Client: Which surface of the target does this minibinder cover? The target is a DinB family protein from Cytophagales, or possibly one domain of it.

Target sequence: MTIPEIQQTLTDRYRAFLSLTAPLTDAQFYAPTAEGKWSVAETLQHLYLSARPVARLLAGPRDGLHSFGKPVGPSRPYAQLVADYRQALVDNGIKAPASMSARAEDLAERATVENNFAAAHQRVVDVLANWTDDDLESYQVPHPAMGLLTLREMLYFTAYHILHHLEPTRNYLSEKGLD

Starting design: MSAIRERLRRLAEYYERFKRGGDPRLAEYARDMIEQALWEYGDQADPPEDFRRLIEEVRRMLRASQ

Modelled complex:
């Protein structure tokens, strides 16, 4: 994907998530989706915390990024990056979480949770105006699930990560008749 | 589990290096990636012992730098 395609994909997906959850009452917004599962609020907070460091890094000086080394090859296509992420989750044996209660206590009010989610992703979109497609191939950064990613691959992950959580959330809300 | 354990150890090494090396922006990035991993994987039901120990080590490391 080109930078304009990445920008459009990010914008479409974060707005779709907010549109999906907008009709919820505050009680529905904070309720666990099942025992031991994230609420919508926790999911948006997680996505915010995932995008925020990417936005901050892209907004700052590029020269420091050489401290993570230089990419040895080109970025994977978007579909391959997605397939590799899904396989990494399987291979690492990620099981049901033990508890969510401490995270719930750390959540801000709904407007803040929603605004943080939207603003972090919009900032990624905005700062990309200062990058070229060639620049995205020139730097790499570590990711906890995928290891070292090119900046293009990190942007592919950031865009997919919204969808990765949007689809199960949509299915949950449809099952409960809240869509 | 071994790949996530290796990647989490590598992030902890980046964090300590950049904290000591005076690159607070890259230290913050490494810290944020570690906190993401803790949010997503840190509370596994019945985790392997080596993973549980790594999570405890990483949490101690983050607390010590506050």

Consultant: Two binder helices lie across the target's helical stretch from His46 to Phe68, the segment from Val141 to Gly147, and the region around Asn92. Every structure and outcome here is computed, with no experimental measurement behind it. Each round is compared with the working design, the best so far.

Client: Is Y14K/D32W predicted to enhance affinity?

Consultant: No, it is predicted to be greatly diminished. The binder's Tyr14 rests against target Phe68 and Pro142, while lysine finds no steady partner. Trp32 trades salt bridges to target Arg52 and Arg56 for nonpolar contact. Either loss could matter.

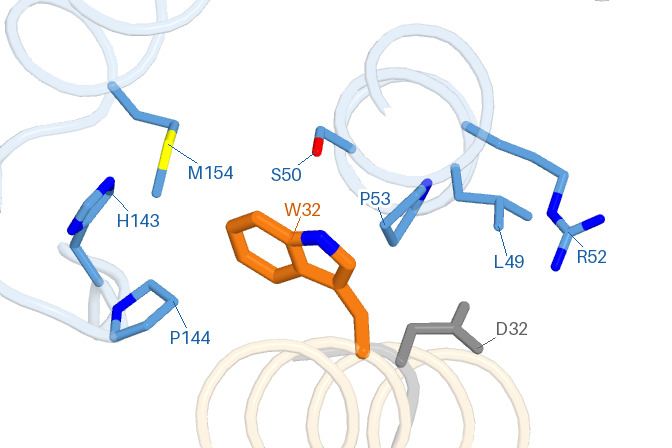
D32W near target Leu49, Arg52 and Pro53, with the old side chain gray, the new one orange and target residues blue. These views use one predicted model apiece and draw its polar contacts as dashes; the description keeps to bonds found in a majority of the models.

Client: Is M1F/Y14F/F18Y predicted to be the better binder?

Consultant: No, predicted worse. Phe1 reaches target Ile94 but loses one hydrogen bond to Asn92. Phe14 keeps the tyrosine's contacts, and Tyr18 adds a bond to target Ser67's backbone. These contacts don't clearly explain the drop.

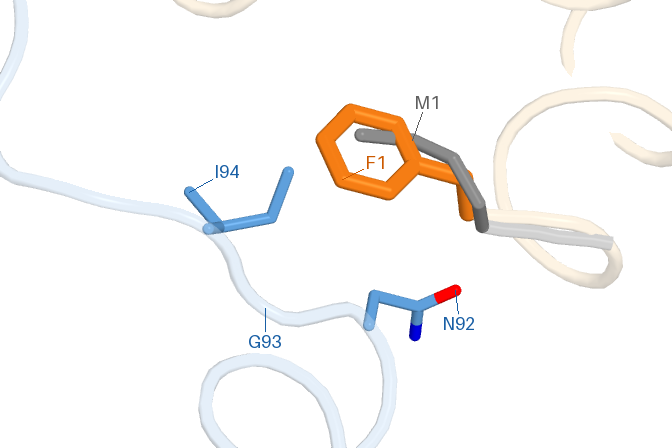
M1F beside target Asn92, Gly93 and Ile94.

Client: Does L11S/Y29E/D32N hold on as well in the model?

Consultant: No, far less well, and no reliable pose emerges. In the working design, Leu11 covers target Pro142 and Pro144, and Tyr29 nestles among Pro53, Leu57, Phe68, Val141 and Pro142. Polar replacements probably suit this greasy surface poorly, and Asn32 also removes a charge.

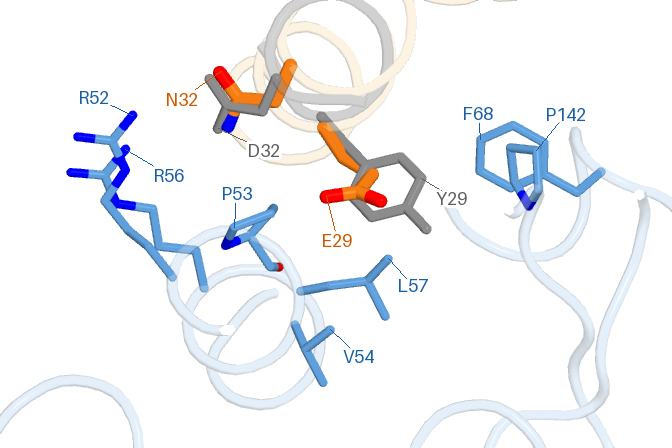
Y29E and D32N with target Arg52, Pro53, Arg56 and Phe68.

Client: Is predicted binding better after A3V/R7Y/L11S?

Consultant: It's much worse. Ser11 loses the target prolines, Tyr7 lacks arginine's bond to target Ala145's backbone, and Val3 only grazes the surface. The binder shifts, breaking hydrogen bonds to target Asn92.

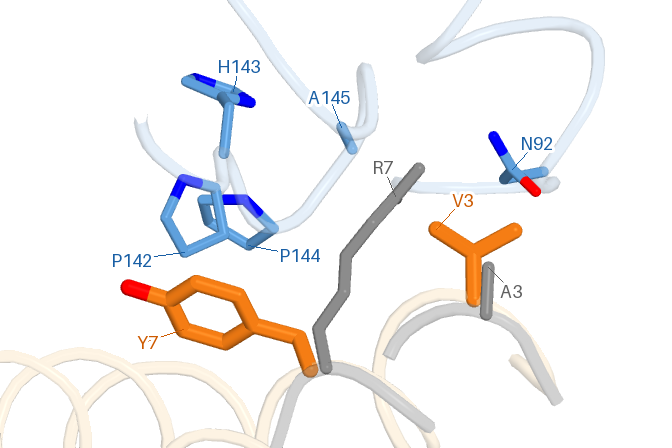
R7Y and A3V near target Asn92 and Pro144, with the old binder laid onto the new pose.

Client: Would L11F/E28D strengthen modelled binding?

Consultant: No, it would weaken. Phe11 keeps both target prolines and adds His143, but Asp28 loses the salt bridge to target Arg56, perhaps because it is too short. The binder's Arg31 also ends up near that like charge.

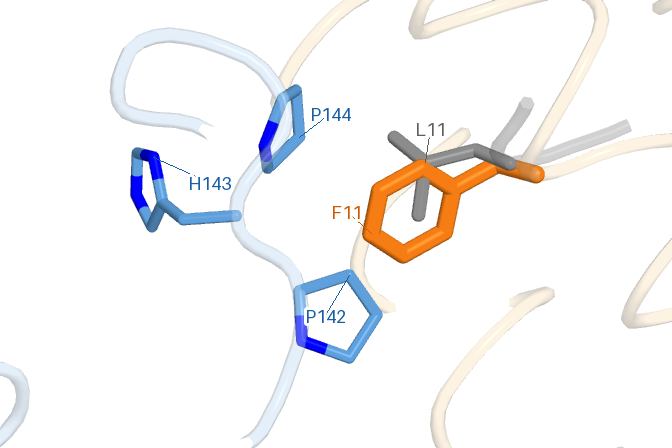
L11F against target Pro142, His143 and Pro144.

Client: Is R25L/D32W harmful or helpful?

Consultant: Neither, the predictions suggest. Leu25 gives up a bond to target Pro61's backbone but lies against Arg56, Leu57 and Pro61. Trp32 leans on target Arg52, Pro53 and Arg56, which may offset its lost salt bridges. That makes Y14K the likelier problem in the first round.

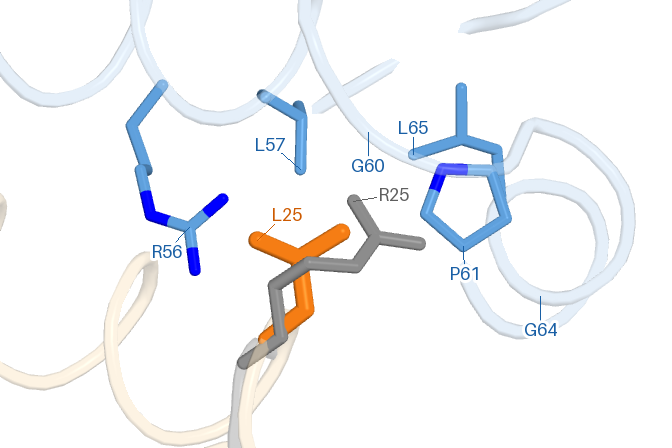
R25L near target Arg56, Leu57 and Pro61.

Client: Does Y41G/Q44M enhance predicted affinity?

Consultant: No, it is diminished. Gly41 loses the tyrosine's contact with target Ile94, and Met44 lacks glutamine's bond to target Lys95's backbone. Glycine may also loosen the helix.

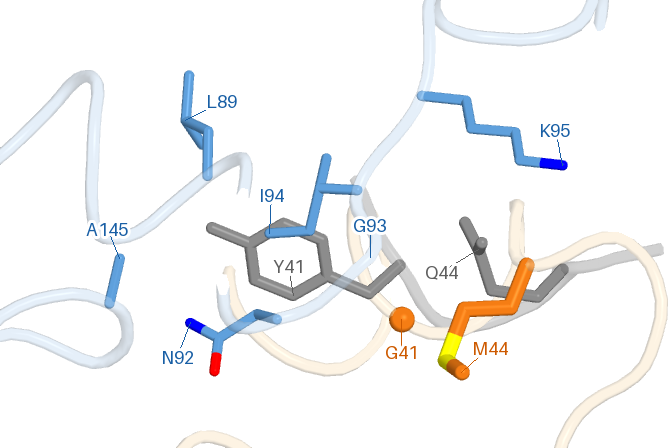
Y41G and Q44M near target Asn92, Ile94 and Lys95.

Client: Is R25S/Y29L/D32W the better binder?

Consultant: No, predicted far worse. Ser25 leaves target Gly60 and Pro61. Leu29 stays on target Pro53, Leu57 and Phe68 but loses Val141 and Pro142, including a backbone hydrogen bond. Trp32 has the same contacts as when it is tolerated, which points to the other two changes.

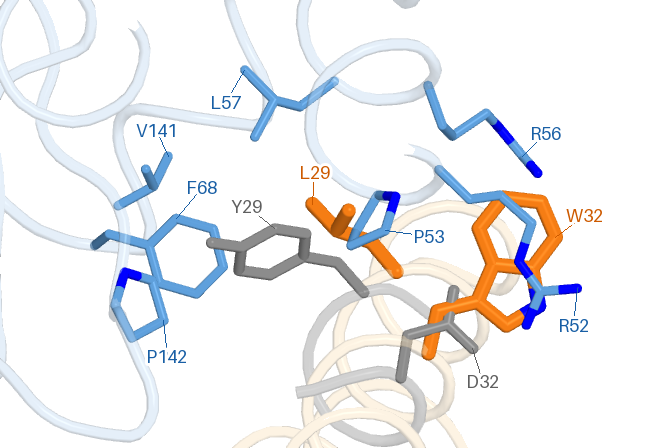
Y29L and D32W among target Pro53, Arg56, Phe68 and Pro142.

Client: Does M1F/W39L still hold onto the target?

Consultant: Yes, about as well, by prediction. Leu39 keeps only target His46 and Arg103 from tryptophan's broad footprint. Phe1 retains the bonds to target Asn92 and also rests against it, while the binder's Tyr41 gains target Leu89 and Ala145, possibly compensating.

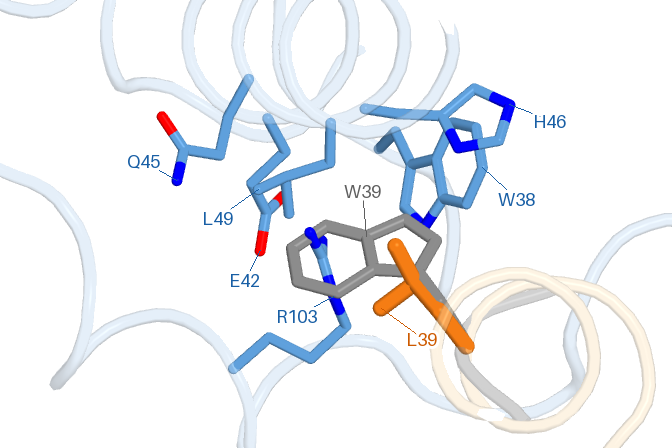
W39L near target Trp38, His46 and Arg103.

Client: Is computed binding better after R25K/D43E?

Consultant: It's worse. Lys25 keeps the charge but only brushes target Pro61, losing the hydrogen bond, so charge alone seems insufficient. Glu43 also loses the backbone pairing with target Ala98.

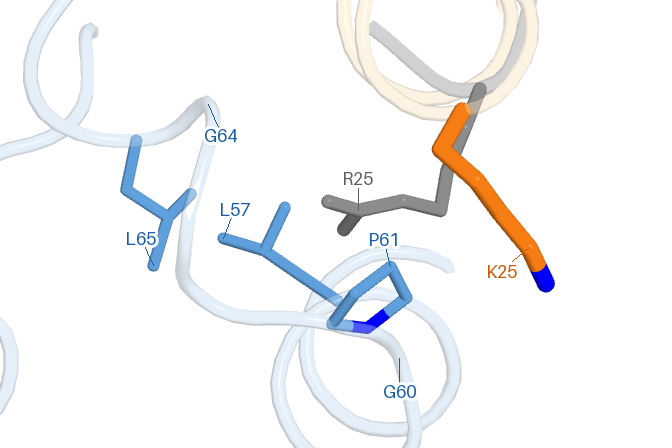
R25K beside target Gly60 and Pro61.

Client: Would R25Q/D43L strengthen binding?

Consultant: No, it is expected to weaken. Gln25 merely skims the target around Pro61, and Leu43 makes no lasting contact. The same two anchors go, so their effects can't be separated.

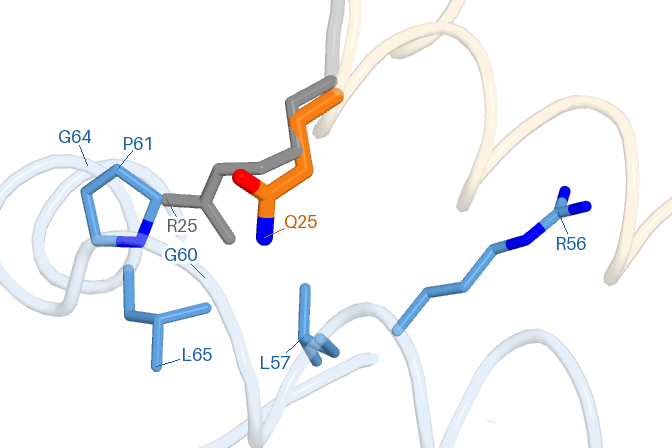
R25Q near target Arg56, Leu57, Gly60 and Pro61.

Client: Is L26Y/Q44H harmful or helpful?

Consultant: Very harmful, in the prediction. Tyr26 keeps leucine's contact with target Phe68 and adds Leu57, Gly64 and Leu65. However, His44 loses the bond to target Lys95, and the binder's Glu28 loses its salt bridge. The larger ring may crowd the site, but that is an inference.

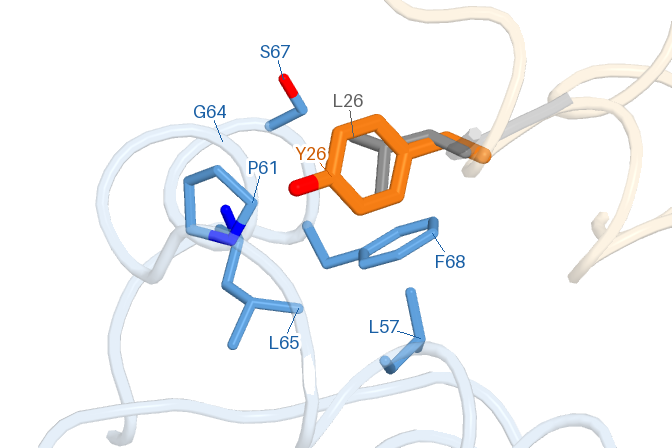
L26Y among target Leu57, Gly64, Leu65 and Phe68.

Client: Does Y14L/F18E/E28A show enhanced affinity?

Consultant: No, predicted affinity falls. Leu14 keeps target Phe68 but misses Pro142, Glu18 leaves target Ser67 and Phe68, and Ala28 cannot pair with target Arg56. All three could contribute.

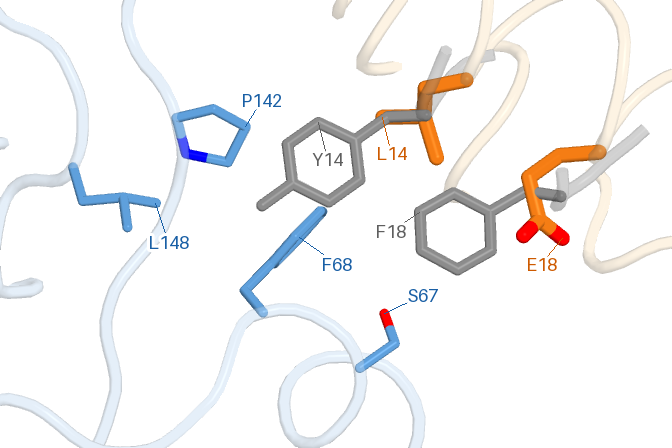
Y14L and F18E near target Ser67, Phe68 and Pro142.

Client: Is F18Y/E28L/D43E predicted to bind better?

Consultant: No, worse. Tyr18 again bonds to target Ser67, but Leu28 forfeits the salt bridge, and Glu43 swaps its pairing with target Ala98 for contact with Met100. The lost polar links may outweigh the gains.

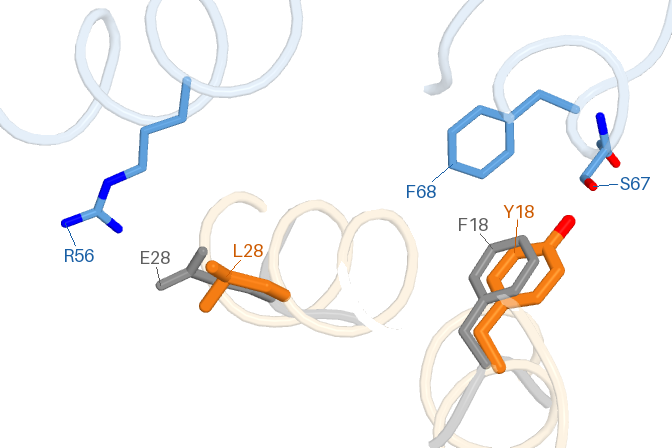
F18Y and E28L with target Arg56, Ser67 and Phe68.

Client: Does R17Y/L26N/Y41L hold on as well as before?

Consultant: No, less well in the model. Tyr17 loses arginine's faint contact with target Ser67, and Leu41 hardly reaches target Ile94. Asn26 bonds to target Gly64's backbone but puts a polar group against Phe68, which may be costly.

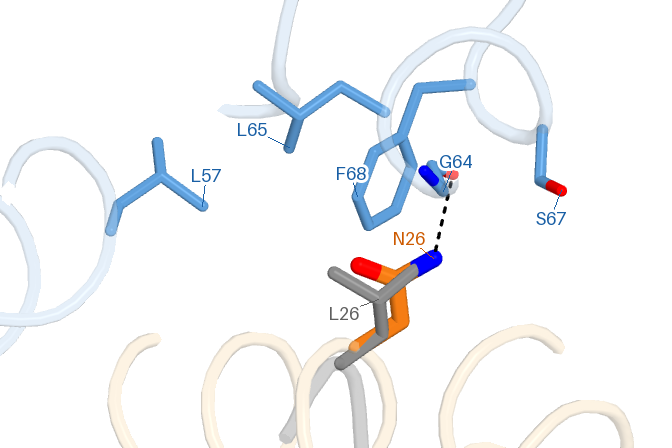
L26N near target Gly64 and Phe68.

Client: Is predicted binding better after I4P/P47L?

Consultant: Better, yes, and this becomes the working design. Pro4 cannot donate isoleucine's backbone hydrogen bond to target Asn92, but it nestles against Asn92 and Ile94, and proline often suits the start of a helix. Position 47 has no steady target contact before or after, though it could act through the loop's shape. The binder's Gln44 gains a bond to target Gly93, while Asp32 loses its bridge to Arg56. Neither change can take the credit alone.

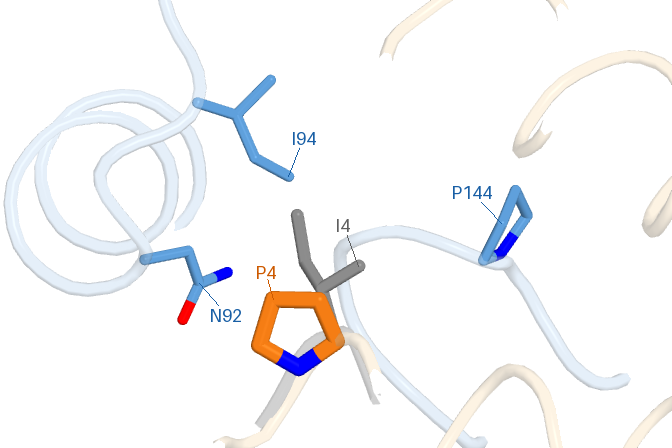
I4P beside target Asn92, Ile94 and Pro144.

Client: Would R7I/E35D/E40L make modelled binding stronger?

Consultant: Yes, it would, and these changes carry forward too. Ile7 gives up the bond to target Ala145 and lies on Pro144, Met146 and Gly147. Leu40 settles on target Ile94, which glutamate only grazes. Position 35 stays without a steady partner. Better matching of nonpolar surfaces is a plausible reason, though no change is isolated.

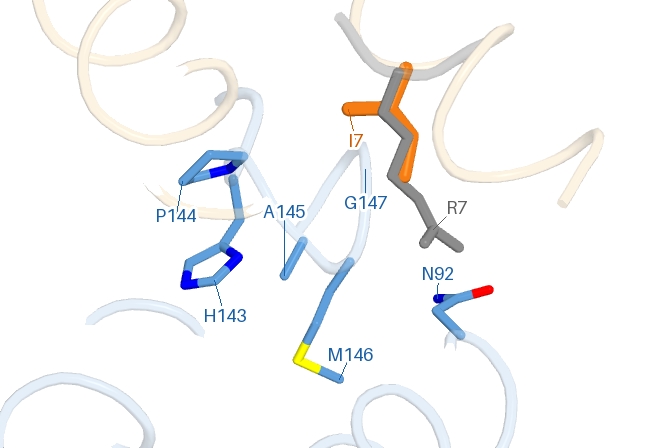
R7I against target Pro144, Met146 and Gly147.

Client: Which design is best overall?

Consultant: The one carrying I4P/R7I/E35D/E40L/P47L. It is predicted to bind better than the start, with a confidently modelled interface.

Final design: MSAPREILRRLAEYYERFKRGGDPRLAEYARDMIDQALWLYGDQADLPEDFRRLIEEVRRMLRASQ

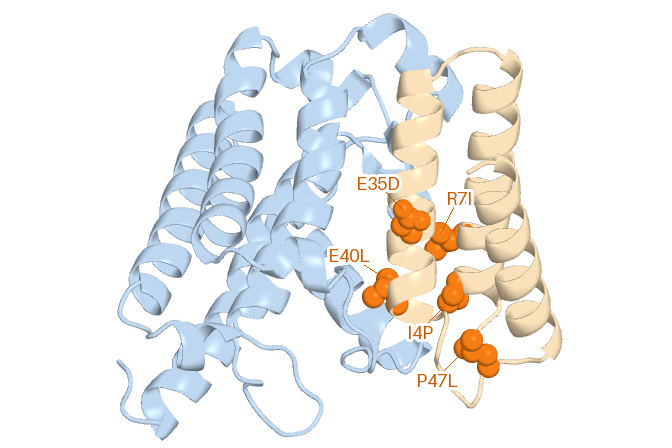
The final complex, with the target pale blue, the binder pale orange and side chains that differ from the start as orange spheres.

Client: So what does this target want from a binder?

Consultant: The predictions favor a nonpolar core with polar anchors at its edges, although changes always come in groups, so individual roles are inferred. On the binder, that means Tyr29 spanning target Pro53 to Pro142, aromatic rings at 14 and 18 on target Phe68, and leucines at 11 and 26. They also favor compact nonpolar side chains at 4, 7 and 40, along with Tyr41, covering the target around Ile94 and Pro144.

At the edges, they favor binder Glu28 paired with target Arg56, Arg25 on target Pro61, and Asp43 bonding to the loop around target Ser99. Leucine at 25, tryptophan at 32 and leucine at 39 appear tolerable in the combinations tried. The predictions argue against small or charged replacements in the core, losing the ring at 29 or 41, and shortening or neutralizing Glu28. Extra contacts alone, such as those of Tyr26, don't ensure better predicted binding.